User: What surface of the target does this binder cover? The target is a DUF4411 domain-containing protein from Methanobrevibacter, possibly just one domain of it, and the binder is a 68-residue minibinder.

Target sequence: MKYVVDTSTILAGSQYETYEKEFFPNHWGNFNKLIQEEIIVSTPAVQKEIYARDDKFTTWAKENKNMFIPLSQEVIERGNELSKRFPLWYKTGENKKHWADPEIIAFAKINNIILVTQENWNSESTKEEKYKIPTICEKIGAKCHIKDNFHENVKVKGFQCIDLLELIKREELHNITF

Starting binder sequence: MTKEEKLMAQLIIIRDALRATFKELEEAEDAGNDEDAEELREEVRELQIEQSYVGAEYIENQFELQAQ

This is the structural model for those sequences.
Amino acid sequence: MKYVVDTSTILAGSQYETYEKEFFPNHWGNFNKLIQEEIIVSTPAVQKEIYARDDKFTTWAKENKNMFIPLSQEVIERGNELSKRFPLWYKTGENKKHWADPEIIAFAKINNIILVTQENWNSESTKEEKYKIPTICEKIGAKCHIKDNFHENVKVKGFQCIDLLELIKREELHNITF
Amino acid sequence: MTKEEKLMAQLIIIRDALRATFKELEEAEDAGNDEDAEELREEVRELQIEQSYVGAEYIENQFELQAQ
């Protein structure tokens, strides 16, 4: 497994999002192949967020239930450490139903893999309670943020935070397959 | 228009054509009109091929815009 994707990345194929499935069916087909190959994975909290929608994405998630990887104790403990390090961020987020952010960030960090999200990196002046996934990732050592131009080196291995467009670029998901 | 805007306009036209062609295909199949249905299936295939090429070009353009 190489990438862990959040709910926003999965939803990017919706009718009103930039990478709408009705416009880009080829790259979504290639995305699903990487899920089948266990290169792209997600977490149980993301699964719960998608199931709460009770729509076509819920059906899709049920068809791909094997992508949602059970959490190790180490991941669970790292998620708890995030609440201690970022208490204002965690307090704001924990009131949200089915909030997956701490779990997916911990999963990516512990497994030393790439987190994919459509959330934007916040500016340096943003208050902690408004931090988004890329900002938390950067503060705990992630190397890449493509959206809003935070980059150190896109060739660095290990824990990273990228957007869907960068995933498409790296895996050439837009390539036409016969 | 920018290259991005031109390509998105093409994608919208192809999407609308696919929607219309799928509707016509469903009607031909329901009516048992096999000759019309086969012609419409070929049109769907041609539109989907065009969609794939325009979609790939749109995404390549997004890479160029991000690099600026």
């Amino acid at each position: 497994m190489k990438y862990v994707v959040d709910t926003s990345t999965i939803l990017a194929g919706s009718q009103y999002e930039t990478y709408e499935k009705e416009f880009f069916p080829n790259h979504w087909g290639n995305f699903n192949k990487l899920i089948q190959e266990e290169i792209i994975v997600s977490t149980p909290a993301v699964q719960k967020e998608i199931y709460a929608r009770d729509d076509k994405f819920t059906t899709w998630a049920k068809e791909n239930k094997n992508m949602f990887i059970p959490l190790s104790q180490e991941v669970i403990e790292r998620g708890n450490e995030l609440s201690k390090r970022f208490p204002l961020w965690y307090k704001t987020g924990e009131n949200k139903k089915h909030w997956a952010d701490p779990e997916i960030i911990a999963f990516a960090k512990i497994n030393n893999i790439i987190l994919v999200t459509q959330e934007n990196w916040n500016s340096e002046s943003t208050k902690e309670e408004k931090y988004k996934i890329p900002t938390i990732c950067e503060k705990i050592g992630a190397k890449c943020h493509i959206k809003d131009n935070f980059h150190e080196n896109v060739k660095v291995k290990g824990f990273q935070c990228i957007d869907l467009l960068e995933l498409i670029k790296r895996e050439e998901l837009h390539n036409i397959t016969f | 228009m920018t290259k991005e805007e031109k390509l998105m306009a093409q994608l919208i036209i192809i999407r609308d054509a696919l929607r219309a062609t799928f509707k016509e295909l469903e009607e031909a199949e329901d009516a048992g009109n096999d000759e019309d249905a086969e012609e419409l299936r070929e049109e769907v295939r041609e539109l989907q091929i065009e969609q794939s090429y325009v979609g790939a070009e749109y995404i390549e353009n997004q890479f160029e815009l991000q690099a600026q």

Advisor: It covers two neighboring stretches of the target. One runs from Glu22 through Phe23 and Phe24 to Pro25, and the other includes Leu165, Ile168, Lys169, His174 and Ile176. The binder's first helix lies against Glu22 and the phenylalanines, while its second spans both stretches. All structures and outcomes here are computed predictions, untested by experiment.

User: Could Q66R in the binder weaken the interaction with the target?

Advisor: Unlikely; it is predicted to strengthen it greatly. Gln66, on the second helix, touches only the target's Leu165. Arginine keeps that contact, reaches Phe150 and forms a salt bridge with Asp163, a charge pairing that plausibly drives the gain. Elsewhere, the binder's Tyr53 picks up the target's Phe178, and its Ala56 picks up Ile176. This candidate becomes the running best.

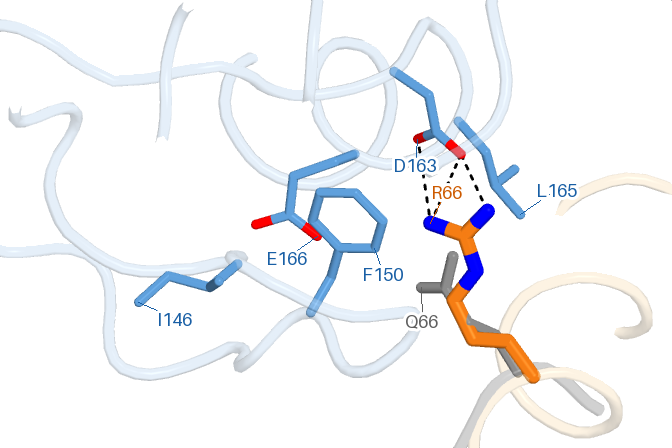
Q66R, with the old side chain in gray, the new one in orange, and target residues including Phe150, Asp163 and Leu165 in blue. Throughout, dashed lines are the polar contacts of just the one model drawn; the text follows the consensus of the predictions, so the two can differ.

User: Does E60T make the association less stable?

Advisor: No, predicted stability is about the same. Glu60, on the second helix, hydrogen-bonds to the target's His174, which the shorter threonine only grazes. The binder's Tyr53 also loses Phe178. Neither interaction seems essential, and the running best stands.

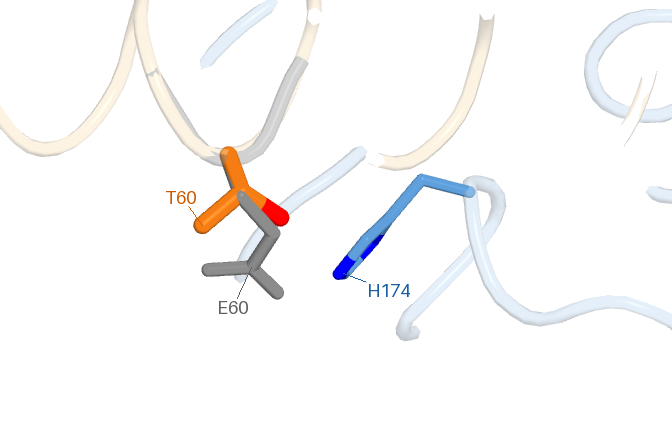
E60T beside the target's His174.

User: Would you expect R66W to help the binder engage the target?

Advisor: No, it is expected to hinder engagement severely. Tryptophan keeps the target's Phe150 and Leu165 and adds His145 and Lys147, but offers Asp163 a hydrogen bond in place of the salt bridge. Wider contact apparently cannot replace the positive charge, so Arg66 stays.

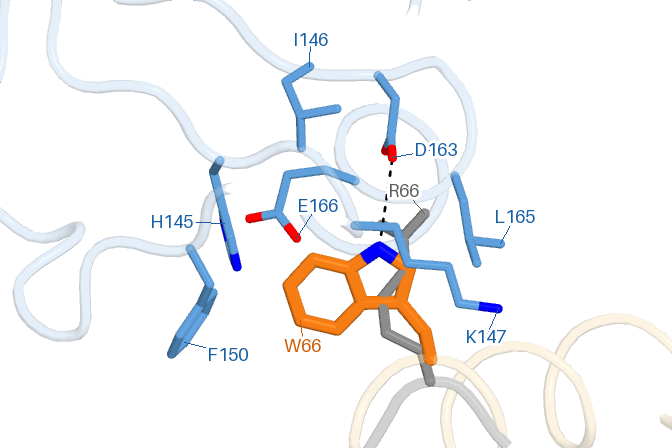
R66W among the target's His145, Lys147, Phe150, Asp163 and Leu165.

User: Is binding lower or higher after F63G?

Advisor: Much lower, by prediction. Phe63, on the second helix, nestles among the target's Leu165, Ile168, Lys169 and His174, and with glycine the binder has no reliable placement. Removing the ring probably strips out a hydrophobic anchor, and glycine may also loosen the helix. Phe63 stays.

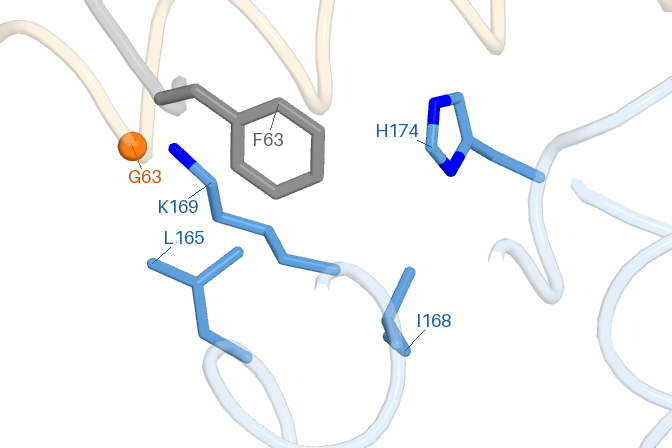
F63G with the target's Leu165, Ile168, Lys169 and His174.

User: What is the expected affinity change for I12V?

Advisor: None to speak of is predicted. Both side chains rest against the target's Phe23 from the first helix, so the slightly smaller valine seems sufficient. The binder's Ala56 loses Ile176 at no evident cost. The running best keeps Ile12.

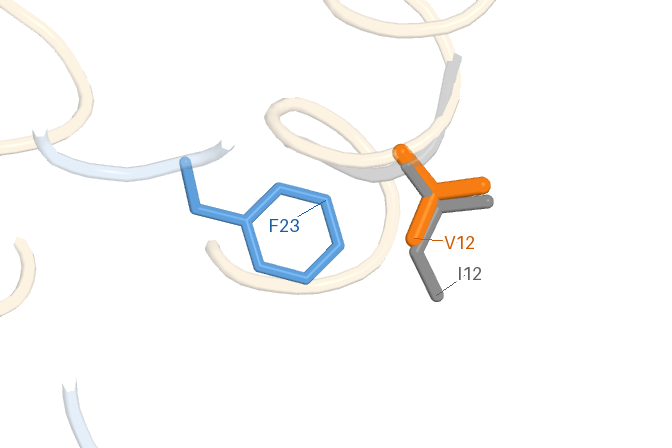
I12V next to the target's Phe23.

User: If you tried Y53K, what outcome for binding would you anticipate?

Advisor: Essentially no difference in predicted binding. Tyr53, on the second helix, lies against the target's Ile176 and Phe178, whereas lysine merely brushes Ile176. That hydrophobic contact appears to contribute little, though lysine brings no advantage and is not adopted.

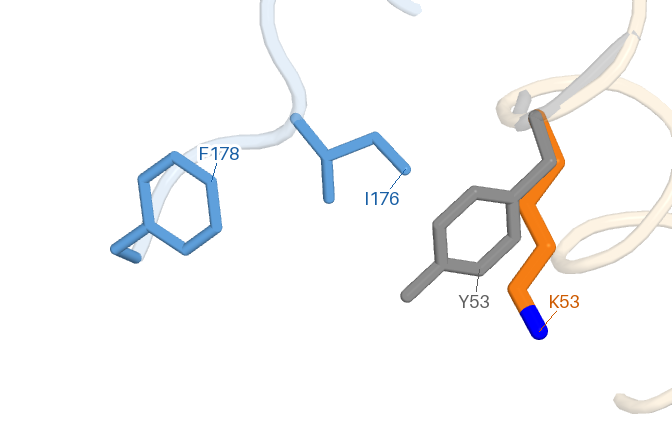
Y53K near the target's Ile176 and Phe178.

User: Could L11K weaken the interaction?

Advisor: Yes, the predictions say it weakens it. Leu11, on the first helix, meets the target's Phe23 and Phe24. Lysine still touches both, but probably pays for bringing a charge into a greasy spot. The binder's Met8 also loses Phe23, while its Ile59 gains Ile168. Leu11 stays.

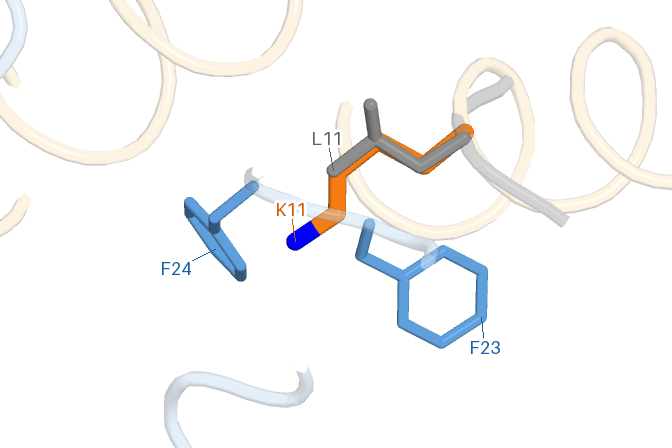
L11K against the target's Phe23 and Phe24.

User: Does R15N make the association less stable?

Advisor: No, computed stability is about the same. Arg15, on the first helix, leans on the target's Glu22 and Phe23. Asparagine keeps Phe23 and hydrogen-bonds to Glu22, which may offset the binder's Leu11 slipping off Phe23. The running best retains arginine.

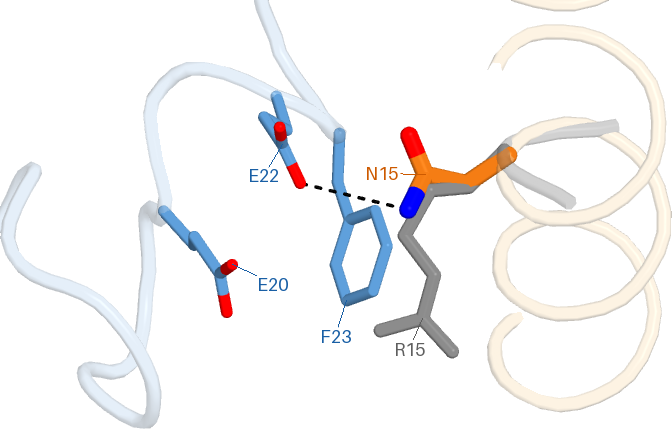
R15N with the target's Glu20, Glu22 and Phe23.

User: Would you expect S52V to help engagement?

Advisor: No, modelled engagement seems unaffected. Ser52, on the second helix, touches the target's Ile176, and valine adds Asn26. The binder's Ile59 gains Ile168 while its Ala56 loses Ile176. Extra nonpolar bulk seems to earn nothing here, and valine is not kept.

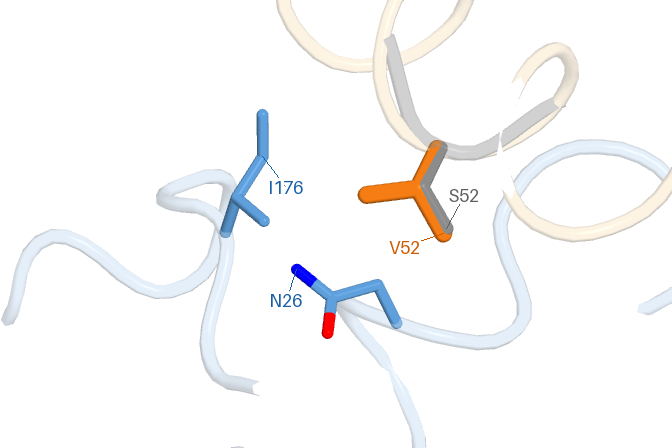
S52V between the target's Asn26 and Ile176.

User: Is binding lower or higher after R15E together with I49V?

Advisor: It is predicted to be far lower, with no dependable bound arrangement. Before these changes, Arg15 contacts the target's Glu22 and Phe23, and Ile49, on the second helix, contacts Phe178. A glutamate could repel Glu22, and valine could weaken the Phe178 contact, but this candidate cannot separate the effects. Both are dropped.

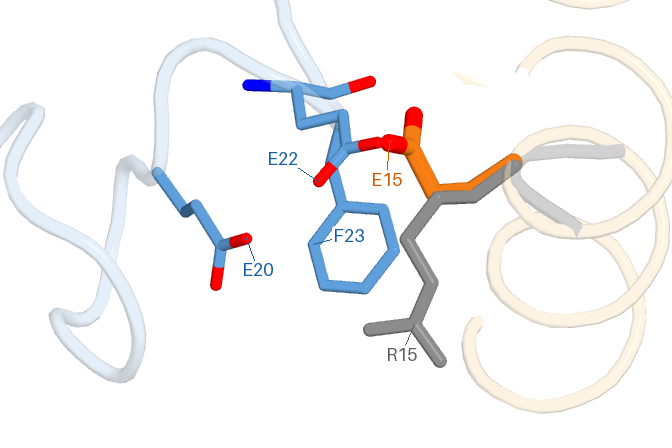
R15E near the target's Glu20, Glu22 and Phe23, with the variant laid onto the earlier design's pose.

User: What is the expected affinity change for S52D?

Advisor: A predicted increase. Aspartate keeps serine's contact with the target's Ile176 and adds Asn26, while the binder's Tyr53 loses Phe178 and its Ala56 loses Ile176. Valine reaches the same target residues without benefit, so aspartate's polarity or charge may be what matters, although no hydrogen bond or salt bridge appears. This is the new running best, with Asp52 and Arg66.

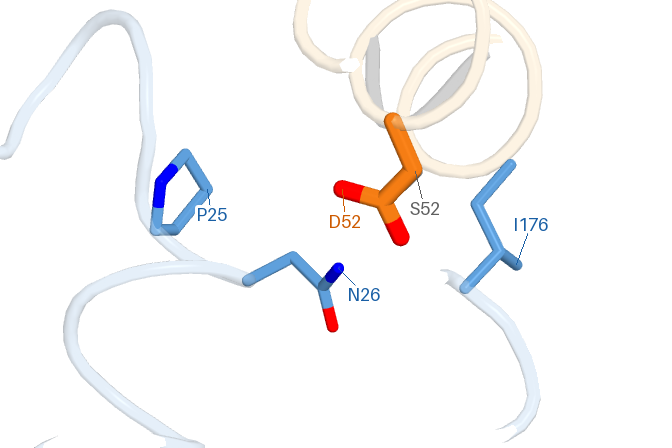
S52D with the target's Pro25, Asn26 and Ile176.

User: If you tried L11F, what would you anticipate?

Advisor: A steep decline in predicted binding. Like leucine, phenylalanine contacts the target's Phe23 and Phe24, but the neighboring binder residue Ile12 loses Phe23. The ring may be too bulky or rigid for this spot. Taken with the lysine result, that suggests both shape and nonpolar character count, and Leu11 stays.

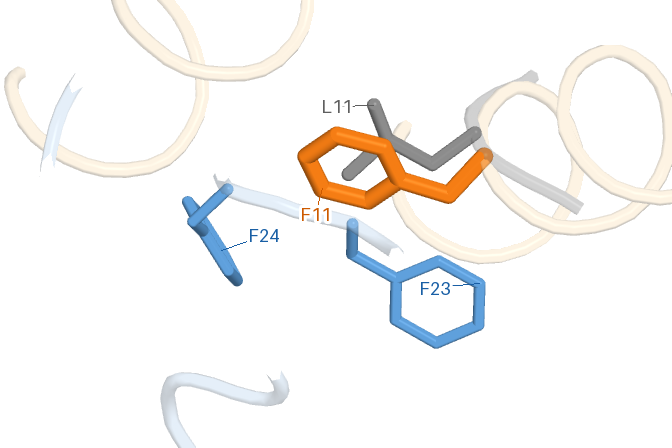
L11F against the target's Phe23 and Phe24.

User: Could E46K combined with Q62L weaken the interaction?

Advisor: Unlikely; the pair is expected to strengthen it. Both positions lie on the second helix. Leu62 keeps glutamine's contact with the target's Leu165 and adds Tyr19, nonpolar surfaces that should suit leucine. Position 46 has no lasting target contact with either side chain, but reversing its charge could affect the helix or longer-range electrostatics, so neither change can take sole credit. Both join the running best.

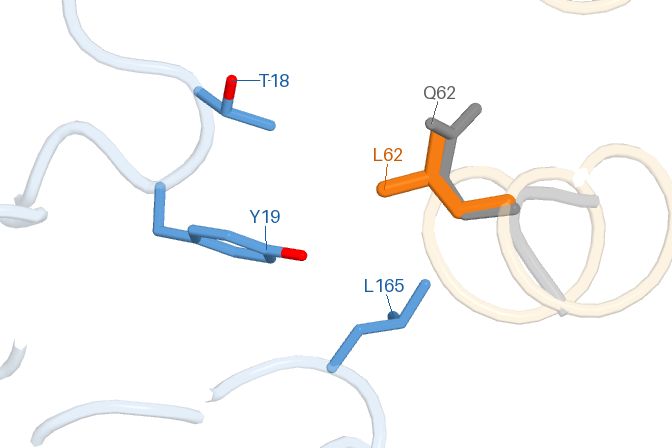
Q62L beside the target's Thr18, Tyr19 and Leu165.

User: Does D52A make the association less stable?

Advisor: Yes, the modelled association becomes less stable. In the running best, Asp52 touches the target's Asn26, whereas alanine touches Ile176 instead. This fits the idea that a carboxylate near Asn26 is more useful than a nonpolar side chain. Asp52 stays.

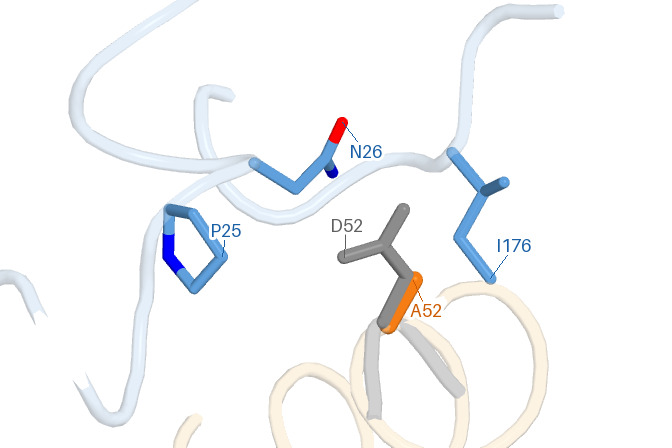
D52A with the target's Pro25, Asn26 and Ile176.

User: Would you expect I59V with R66G to help engagement?

Advisor: No, the pair is predicted to hinder it badly. Val59, on the second helix, keeps isoleucine's contacts with the target's Phe24 and His174, but Gly66 gives up both the Asp163 salt bridge and Leu165. The earlier results at position 66 make the lost arginine the likelier cause, though a cost from valine cannot be excluded. Neither is kept.

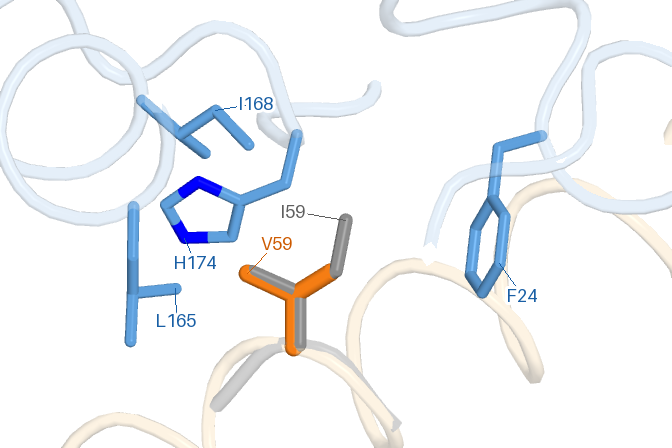
I59V among the target's Phe24, Leu165, Ile168 and His174.

User: Is binding lower or higher after A56D with L62V?

Advisor: Far lower in the predictions, which give no trustworthy complex. In the running best, Ala56 on the second helix sits against the target's His174, and Leu62 meets Tyr19 and Leu165. Aspartate might crowd a charge into a close contact, and valine might fall short of leucine's partners. Either or both could be responsible, and both are discarded.

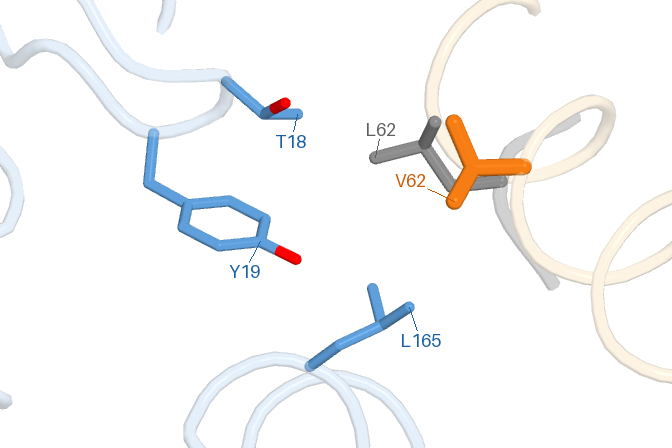
L62V near the target's Thr18, Tyr19 and Leu165.

User: What is the expected affinity change for R15N on the present running best?

Advisor: A predicted decrease, although the same change is neutral in the earlier background. Asparagine touches the target's Glu22 and Phe23, as arginine does, and again hydrogen-bonds to Glu22 while the binder's Leu11 loses Phe23. These contacts do not explain the different outcome. Arg15 stays, and the lesson is that tolerating a change can depend on the rest of the design.

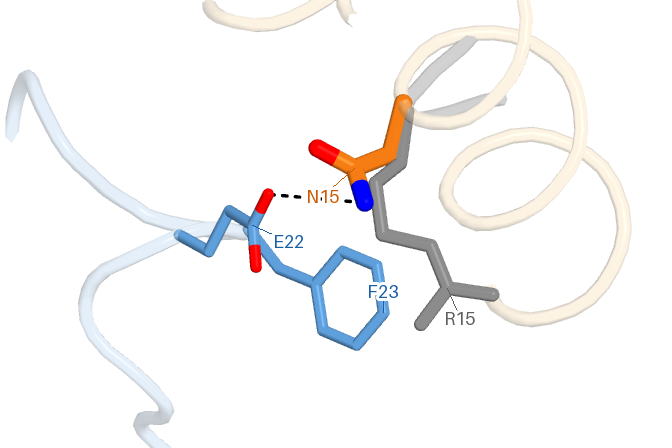
R15N beside the target's Glu22 and Phe23.

User: Which design is best overall, and what does this target want from a binder?

Advisor: The best carries E46K, S52D, Q62L and Q66R. It is predicted to bind far better than the starting design, with a confidently modelled interface.

Final binder sequence: MTKEEKLMAQLIIIRDALRATFKELEEAEDAGNDEDAEELREEVRKLQIEQDYVGAEYIENLFELRAQ

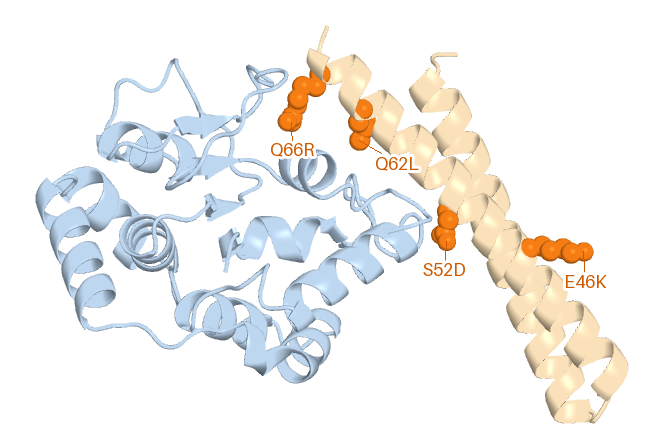
The whole final complex, with the target in pale blue, the binder in pale orange and side chains that differ from the start as orange spheres.

The predictions favor hydrophobic anchors flanked by well-placed charges. On the binder, that means phenylalanine at 63 against the target's Leu165, Ile168, Lys169 and His174, and leucine at 11 against Phe23 and Phe24. They also favor arginine at 66 to pair with Asp163, aspartate at 52 beside Asn26, and arginine as the safer choice at 15 near Glu22. Leucine at 62, facing Tyr19 and Leu165, is supported only together with lysine at 46. The binder's Arg19, Gln51 and Tyr58 also contact the Glu22 to Pro25 stretch, but no candidate tests them. Positions 12, 53 and 60 each tolerate the substitution tried.

The predictions disfavor glycine at 63, lysine or phenylalanine at 11, tryptophan at 66 and alanine at 52, as well as the pairs R15E with I49V, I59V with R66G, and A56D with L62V. On this surface, they favor matching each side chain's shape and charge to its neighbors over simply touching more of the target.